# Substitutions in a nanobody against UPF0145 protein BJF95_09690

The nanobody covers a patch of UPF0145 protein BJF95_09690, from the Rhizobium/Agrobacterium group, where strands lie beside helices. The strands offer nonpolar side chains and exposed backbone, while the helical part mixes small residues with several glutamates. All structures and binding effects described here are computed, and none is measured.

Target sequence: MILTTSIDIPNRKIDRVVSIVANEVAIGLNIFKDIANNWRGFIGGRSSTSEKALKEARNACLEGLKHEAAEAGANAVIAVNVNYSQISTTGSGDILFIAATGTAVVLQEQ

Starting nanobody: QVQLVESGGGLVQPGGSLRLSCAASGFAIYVVAMGWYRQAPGKQRELVARFRNVFPPEYADSVKGRFTISGDNAKNTVYLQMNSLKPEDTAVYYCNANPNQFADSDSGYGYWGQGTQVTVSS

The predicted pose of the binder on its target:
Amino acid sequence: MILTTSIDIPNRKIDRVVSIVANEVAIGLNIFKDIANNWRGFIGGRSSTSEKALKEARNACLEGLKHEAAEAGANAVIAVNVNYSQISTTGSGDILFIAATGTAVVLQEQ
Amino acid sequence: QVQLVESGGGLVQPGGSLRLSCAASGFAIYVVAMGWYRQAPGKQRELVARFRNVFPPEYADSVKGRFTISGDNAKNTVYLQMNSLKPEDTAVYYCNANPNQFADSDSGYGYWGQGTQVTVSS
Repeated sequence: MILTTSIDIPNRKIDRVVSIVANEVAIGLNIFKDIANNWRGFIGGRSSTSEKALKEARNACLEGLKHEAAEAGANAVIAVNVNYSQISTTGSGDILFIAATGTAVVLQEQ
Repeated sequence: QVQLVESGGGLVQPGGSLRLSCAASGFAIYVVAMGWYRQAPGKQRELVARFRNVFPPEYADSVKGRFTISGDNAKNTVYLQMNSLKPEDTAVYYCNANPNQFADSDSGYGYWGQGTQVTVSS
């Protein structure tokens, strides 16, 4: 399934717009202590483990977006937007929050 | 490629214990909702336990205090420790990964393993 931030896809016609689709991923930042705690002081609070977790979260968020679009009968998602936030919580540590939105469409068969 | 591989099922006497494992590949378990579901013959599939890193674990009322779900992020594996097993726990146990962490537990959405049989009989 094609995902794009564009409103169109080169050489593909949109037969119809199906719906808005969205998905969200939340990660408790305490998991980074379990995986790469030894490197936090060395890297100054930014770590390759944090960058990997962001990529995993974005990929999972986009996979959920695809699945929502497929359930709605779409074969592509256009106008995809991905937003990243960090949410402070009482007593639980910070949460990394990724949200994706898009327009589910049916592309004409080639 | 997403895969979920369950193991640890088998035959056990009432009061016994088993530990189920679900090894995941193609995604990190901490970015999705991981769950154990079970289906007995002639019954609907039901949630047993659900693990989401930003929420407390969820359990079906029938297994609270006996079953424990946990995750090992380094091994990318989710476990179900089943203690004090009863004949009514007999079912095929399925691992599920749902990329929508906020979906209802009965949505049927996501990736499923092939299941592992648990049989509790004297």

Numbering is sequential along each chain, with no antibody scheme. Each design makes one substitution in the parent, the best binder up to that point.

## Serine in place of Tyr109

In models of the complex, the variant with serine in place of Tyr109 binds about as favorably as the parent. The CDR3 tyrosine lies against target His67. Serine gives this up for a hydrogen bond to target Glu71, and binder Tyr111 gains one to target Glu63, so polar contacts may offset the lost packing. The parent stays.

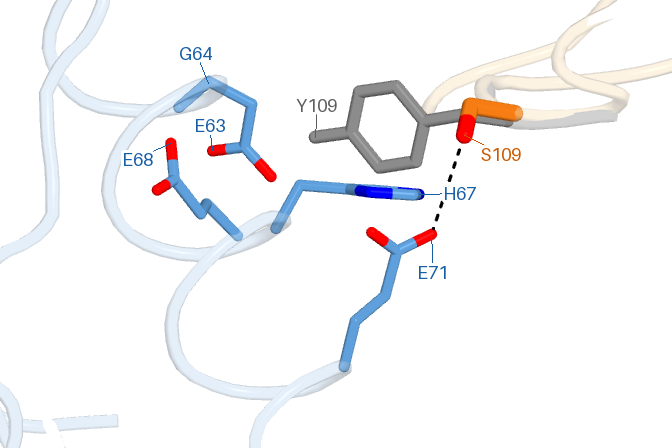
Serine (orange) in place of Tyr109 (gray), with target residues including His67 and Glu71 in blue. The close-ups each come from a single predicted structure, whose polar contacts are dashed; only those that persist from model to model count as bonds in the text.

## Methionine in place of Tyr30

Methionine in place of Tyr30, in CDR1, is expected to lower affinity. The tyrosine rests on a nonpolar patch formed by target Ile27, Ile31 and Ala53. The variant cannot be placed reliably, so its contacts are unknown, but a flexible chain may be a poor stand-in for a broad ring. Tyrosine is retained.

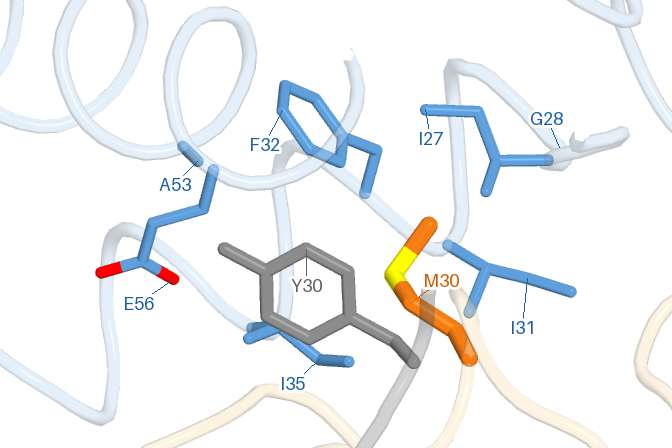
Methionine in place of Tyr30, near target Ile27, Ile31 and Ala53.

## Methionine in place of Gln101

With methionine in place of Gln101, in CDR3, predicted affinity rises. Glutamine touches target Val25 and hydrogen-bonds to the backbone of target Ala26. Methionine packs against both, while binder Asn53 takes over the bond to Ala26 and binder Tyr111 bonds to target Glu63. The strand apparently gains nonpolar cover without losing a polar partner. This design becomes the parent.

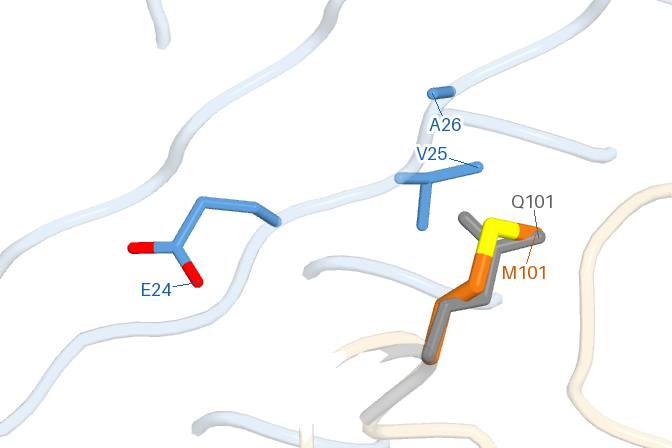
Methionine in place of Gln101, beside target Glu24, Val25 and Ala26.

## Aspartate in place of Tyr109

Modelled binding is impaired with aspartate in place of Tyr109. In this parent the ring contacts target His67 and Glu71, whereas the variant finds no dependable binding position. Since neutral serine is tolerated, repulsion from nearby glutamates is a likelier cause than loss of the ring. The substitution is dropped.

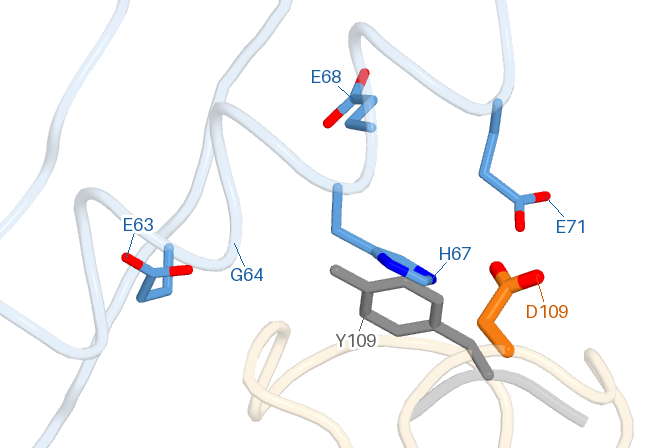
Aspartate in place of Tyr109, with target Glu63, His67, Glu68 and Glu71.

## Serine in place of Asn100

In the computed complex, the variant with serine in place of Asn100 binds about as well as the parent. This CDR3 asparagine only grazes target Asn23, and serine merely brushes target Asn23, Gly64 and His67. Neither short side chain seems to contribute much, and the parent is unchanged.

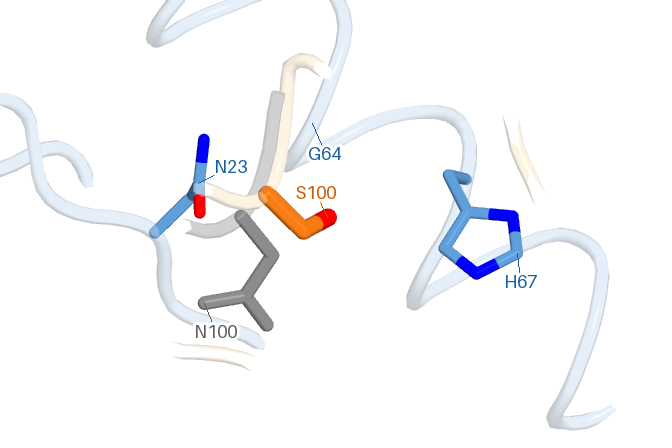
Serine in place of Asn100, near target Asn23, Gly64 and His67.

## Arginine in place of Asn100

Arginine in place of Asn100 is expected to raise affinity. Where asparagine scarcely meets the target, arginine lies across target Gly64 and forms a salt bridge with target Glu71. Binder Phe102 also gains contact with target Val25. Glycine leaves room on the helix, plausibly letting the long side chain reach an opposite charge. Arg100 joins Met101 in the new parent.

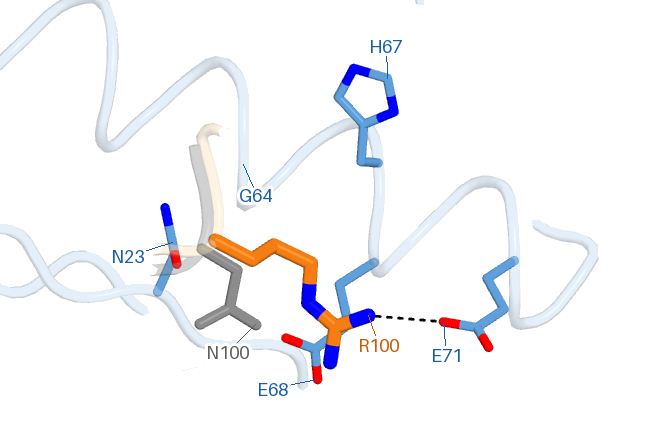
Arginine in place of Asn100, with target Gly64, Glu68 and Glu71.

## Valine in place of Asn53

When valine takes the place of Asn53, in CDR2, predicted affinity falls sharply. In this parent's model the asparagine only skims target Ala26, Ile27, Gly28 and Ile31, and valine packs against Ile31, so these contacts do not explain the loss. Earlier models, however, show the amide hydrogen-bonding to the target backbone, which a valine side chain cannot do. Asparagine stays.

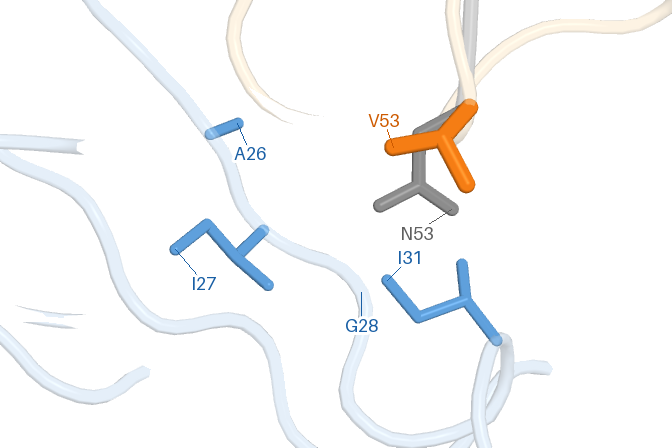
Valine in place of Asn53, beside target Ala26, Ile27, Gly28 and Ile31.

## Isoleucine in place of Arg100

Computed binding is severely impaired with isoleucine in place of Arg100. Isoleucine contacts target Gly64, His67 and Glu68 but loses the salt bridge to Glu71. Binder Pro99 leaves target Glu63 and Gly64, and binder Val31 leaves target Glu56. New contacts from binder Phe55, Met101 and Tyr109 evidently do not compensate. Both the missing charge and a shifted loop may matter, and arginine is kept.

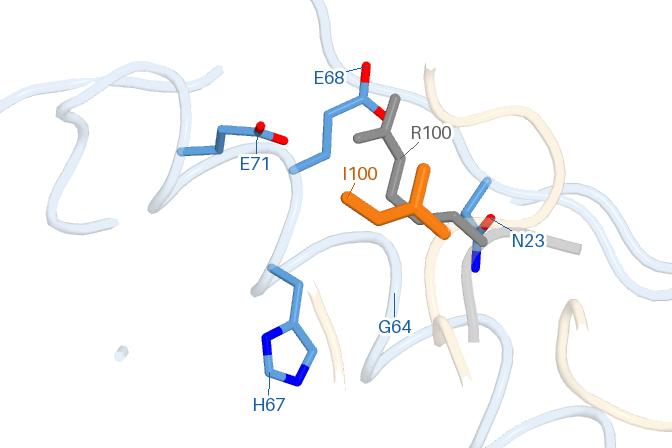
Isoleucine in place of Arg100, with target Gly64, His67, Glu68 and Glu71.

## Isoleucine in place of Tyr109

In the models, the variant with isoleucine in place of Tyr109 binds about as favorably as the parent. Here tyrosine both packs against and hydrogen-bonds to target Glu71, while isoleucine leans on target His67 instead. The position appears to accept quite different uncharged side chains. The parent keeps its tyrosine.

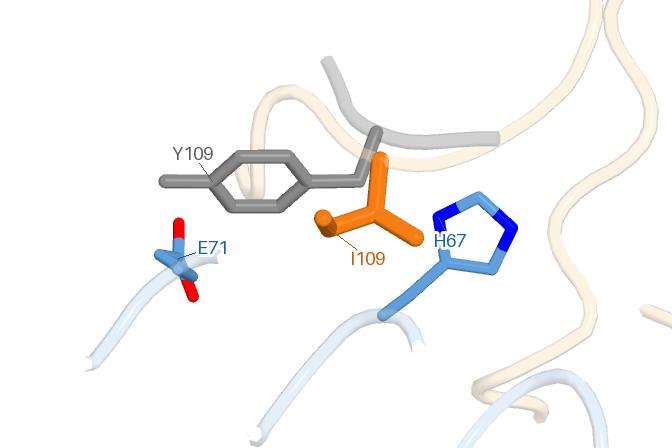
Isoleucine in place of Tyr109, near target His67 and Glu71.

## Proline in place of Val32

Proline in place of Val32, in CDR1, is expected to lower affinity greatly. Valine makes only glancing contact with target Ala60. Proline makes no lasting contact, and the nanobody sits differently on the target. Proline restricts the backbone and lacks an amide hydrogen, so it may distort the loop that presents binder Tyr30 and Val31. It is not carried forward.

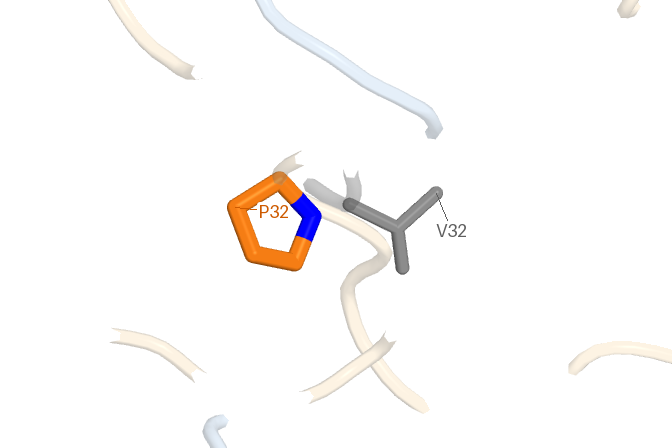
Proline in place of Val32, with the old binder overlaid on the new pose and no target residue close enough to draw.

## Methionine in place of Val54

With methionine in place of Val54, in CDR2, predicted affinity holds roughly steady. Valine covers target Ala26 and Ile27, and methionine extends this to target Gly28 and Ile95. The wider contact brings no clear benefit, perhaps because ordering a flexible side chain has a cost. Valine remains.

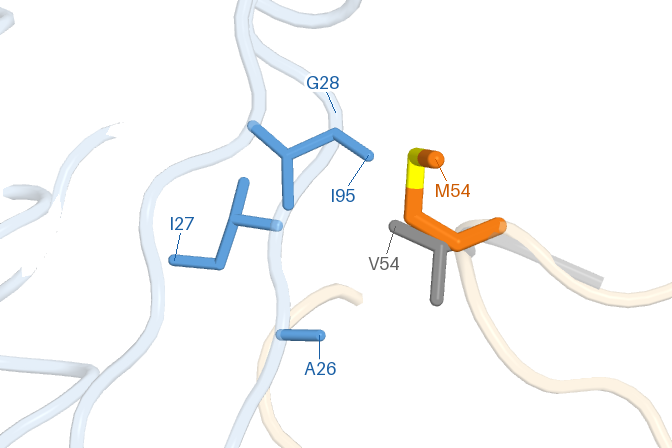
Methionine in place of Val54, with target Ala26, Ile27, Gly28 and Ile95.

## Arginine in place of Tyr30

Modelled binding is strongly impaired with arginine in place of Tyr30. Arginine forms a salt bridge with target Glu56 but abandons the ring's packing on target Ile31 and Ala53. The backbone of binder Ala28 also loses its hydrogen bond to Glu56. An exposed charge pair seems poor compensation for those two losses, and the parent stands.

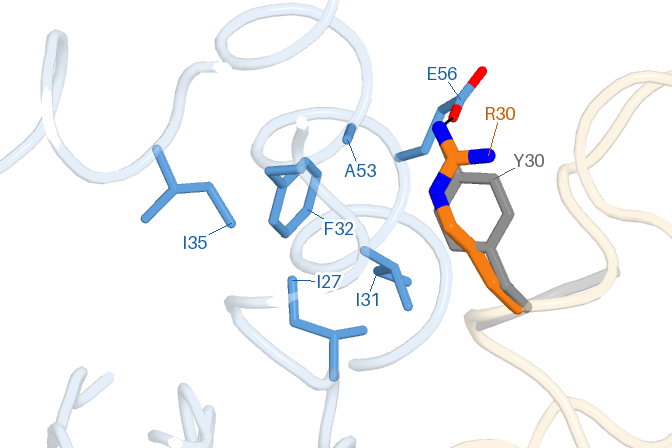
Arginine in place of Tyr30, near target Ile31, Ala53 and Glu56.

## Phenylalanine in place of Pro99

In the computed complex, the variant with phenylalanine in place of Pro99 binds more favorably than the parent. This CDR3 proline contacts target Glu63, Gly64 and His67. Phenylalanine packs on target Ala60 and Glu63, keeping the backbone hydrogen bond to target Asn23, while binder Tyr111 picks up His67. The ring probably fills space above the small alanine. The new parent carries Phe99, Arg100 and Met101.

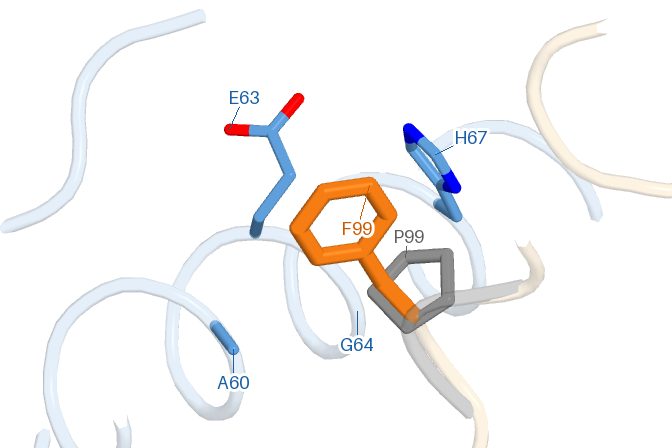
Phenylalanine in place of Pro99, with target Ala60, Glu63, Gly64 and His67.

## Histidine in place of Tyr30

Histidine in place of Tyr30 is expected to lower affinity. Of tyrosine's partners, target Ile27, Ile31 and Ala53, it keeps only Ile31. Hydrogen bonds from binder Ala28 to target Glu56 and from binder Asn53 to target Gly28 also disappear. A smaller, more polar ring seems unable to span the patch, so tyrosine stays.

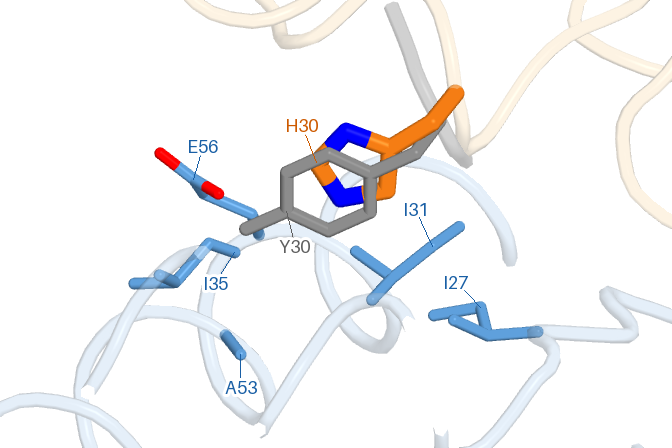
Histidine in place of Tyr30, beside target Ile27, Ile31, Ala53 and Glu56.

## Phenylalanine in place of Asn53

When phenylalanine takes the place of Asn53, predicted affinity falls. In this parent, asparagine hydrogen-bonds to the backbone of target Ala26 and Gly28 and touches target Ile31. Phenylalanine packs on target Ile27, Gly28 and Ile31 but makes neither bond. Together with the valine result, this suggests that the exposed backbone needs a polar partner. The substitution is set aside.

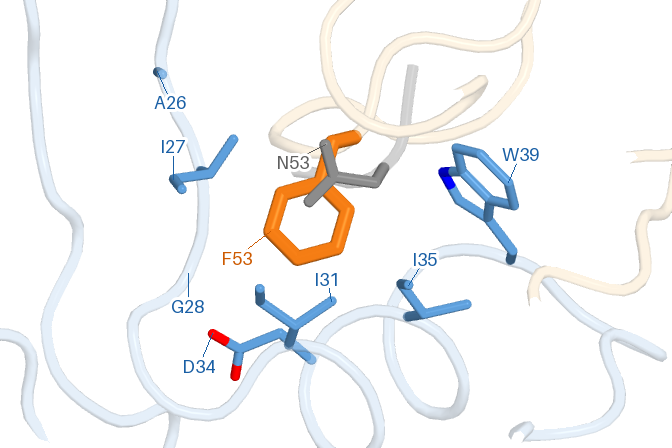
Phenylalanine in place of Asn53, with the old binder overlaid on the new pose, near target Ala26, Ile27, Gly28 and Ile31.

## Alanine in place of Val31

Computed binding is essentially preserved with alanine in place of Val31. This CDR1 valine sits against target Glu56, Ala57 and Ala60, which alanine touches only lightly. Binder Tyr30 gains contact with Glu56, which may make up some of the difference. The parent is unchanged.

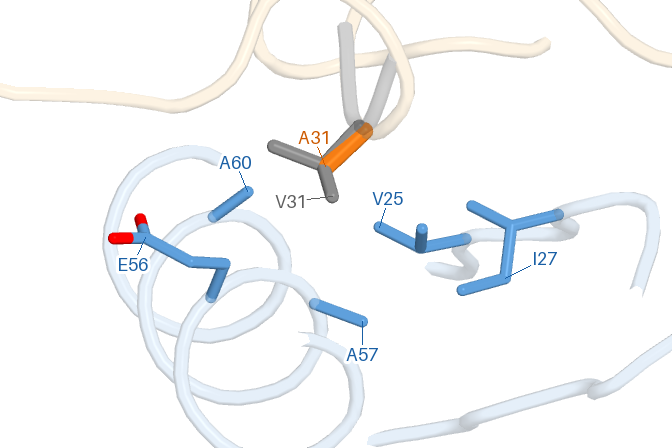
Alanine in place of Val31, with target Val25, Ile27, Glu56, Ala57 and Ala60.

## Arginine in place of Phe99

In the models, the variant with arginine in place of Phe99 binds far less favorably than the parent. Arginine keeps the backbone bond to target Asn23 and touches target Glu63, but forms no salt bridge and leaves target Ala60. Binder Tyr111 loses Glu63 and His67, although binder Tyr109 picks up the histidine. The site appears to prefer a nonpolar side chain despite the neighboring acid. Phenylalanine is retained.

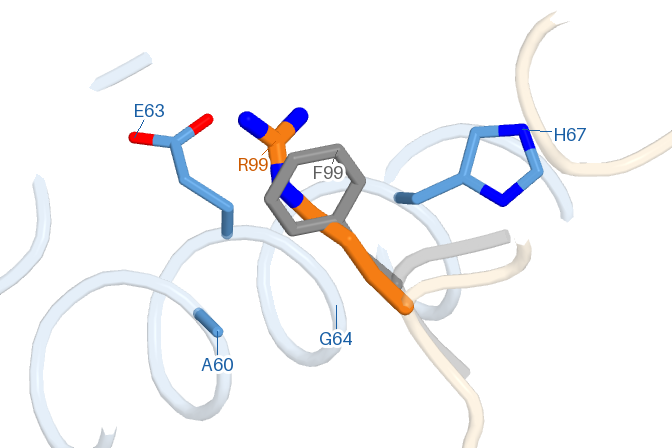
Arginine in place of Phe99, near target Ala60, Glu63, Gly64 and His67.

## Aspartate in place of Phe27

Aspartate in place of Phe27, in CDR1, is expected to lower affinity greatly. The phenylalanine hardly reaches target Glu56, and the variant yields no trustworthy complex, so direct contacts do not explain the result. The ring may support the loop from within, or aspartate may be repelled by Glu56. The parent stays.

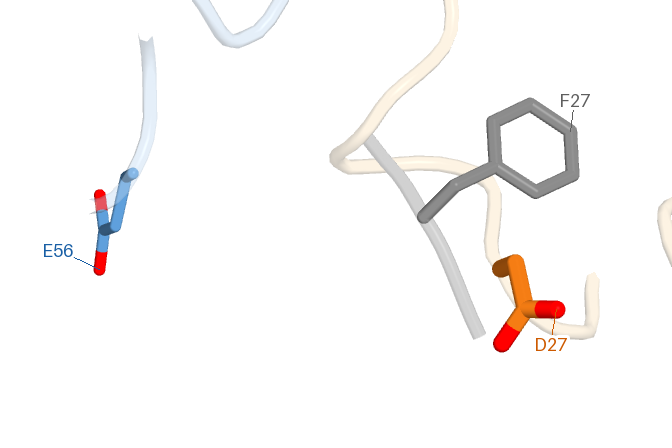
Aspartate in place of Phe27, with target Glu56.

## What the target wants from a binder

The best design has phenylalanine in place of Pro99, arginine in place of Asn100 and methionine in place of Gln101. It is predicted to bind far better than the starting nanobody, with moderate confidence in the modelled interface.

Final nanobody: QVQLVESGGGLVQPGGSLRLSCAASGFAIYVVAMGWYRQAPGKQRELVARFRNVFPPEYADSVKGRFTISGDNAKNTVYLQMNSLKPEDTAVYYCNANFRMFADSDSGYGYWGQGTQVTVSS

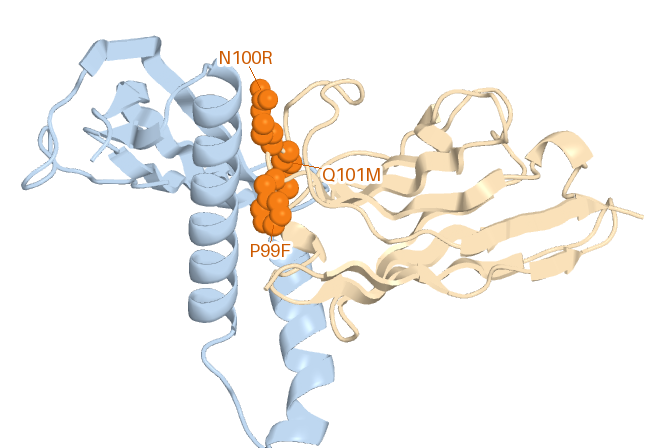
The whole final complex, with the target pale blue, the binder pale orange and the side chains that differ from the start as orange spheres.

The predictions favor a CDR3 that engages both helix and strand. Binder position 99 suits an aromatic ring on target Ala60 and Glu63, position 100 a long positive side chain reaching target Glu71, and position 101 a nonpolar one over target Val25 and Ala26. Binder Phe102 and Tyr111 add contacts, though neither is varied.

In the other loops, the predictions favor tyrosine at binder position 30, spanning target Ile27, Ile31 and Ala53, and asparagine at position 53, hydrogen-bonding to the target backbone. There is more latitude at binder positions 31, 54 and 109, where the uncharged alternatives tried change little.

The models argue against aspartate at binder positions 27 and 109, proline at 32, nonpolar side chains at 53, isoleucine at 100, and methionine or histidine at 30. Nor does this acidic surface welcome positive charge everywhere: arginine is favored at position 100, where it adds a salt bridge, but disfavored at 30 and 99, where it displaces a well-packed ring.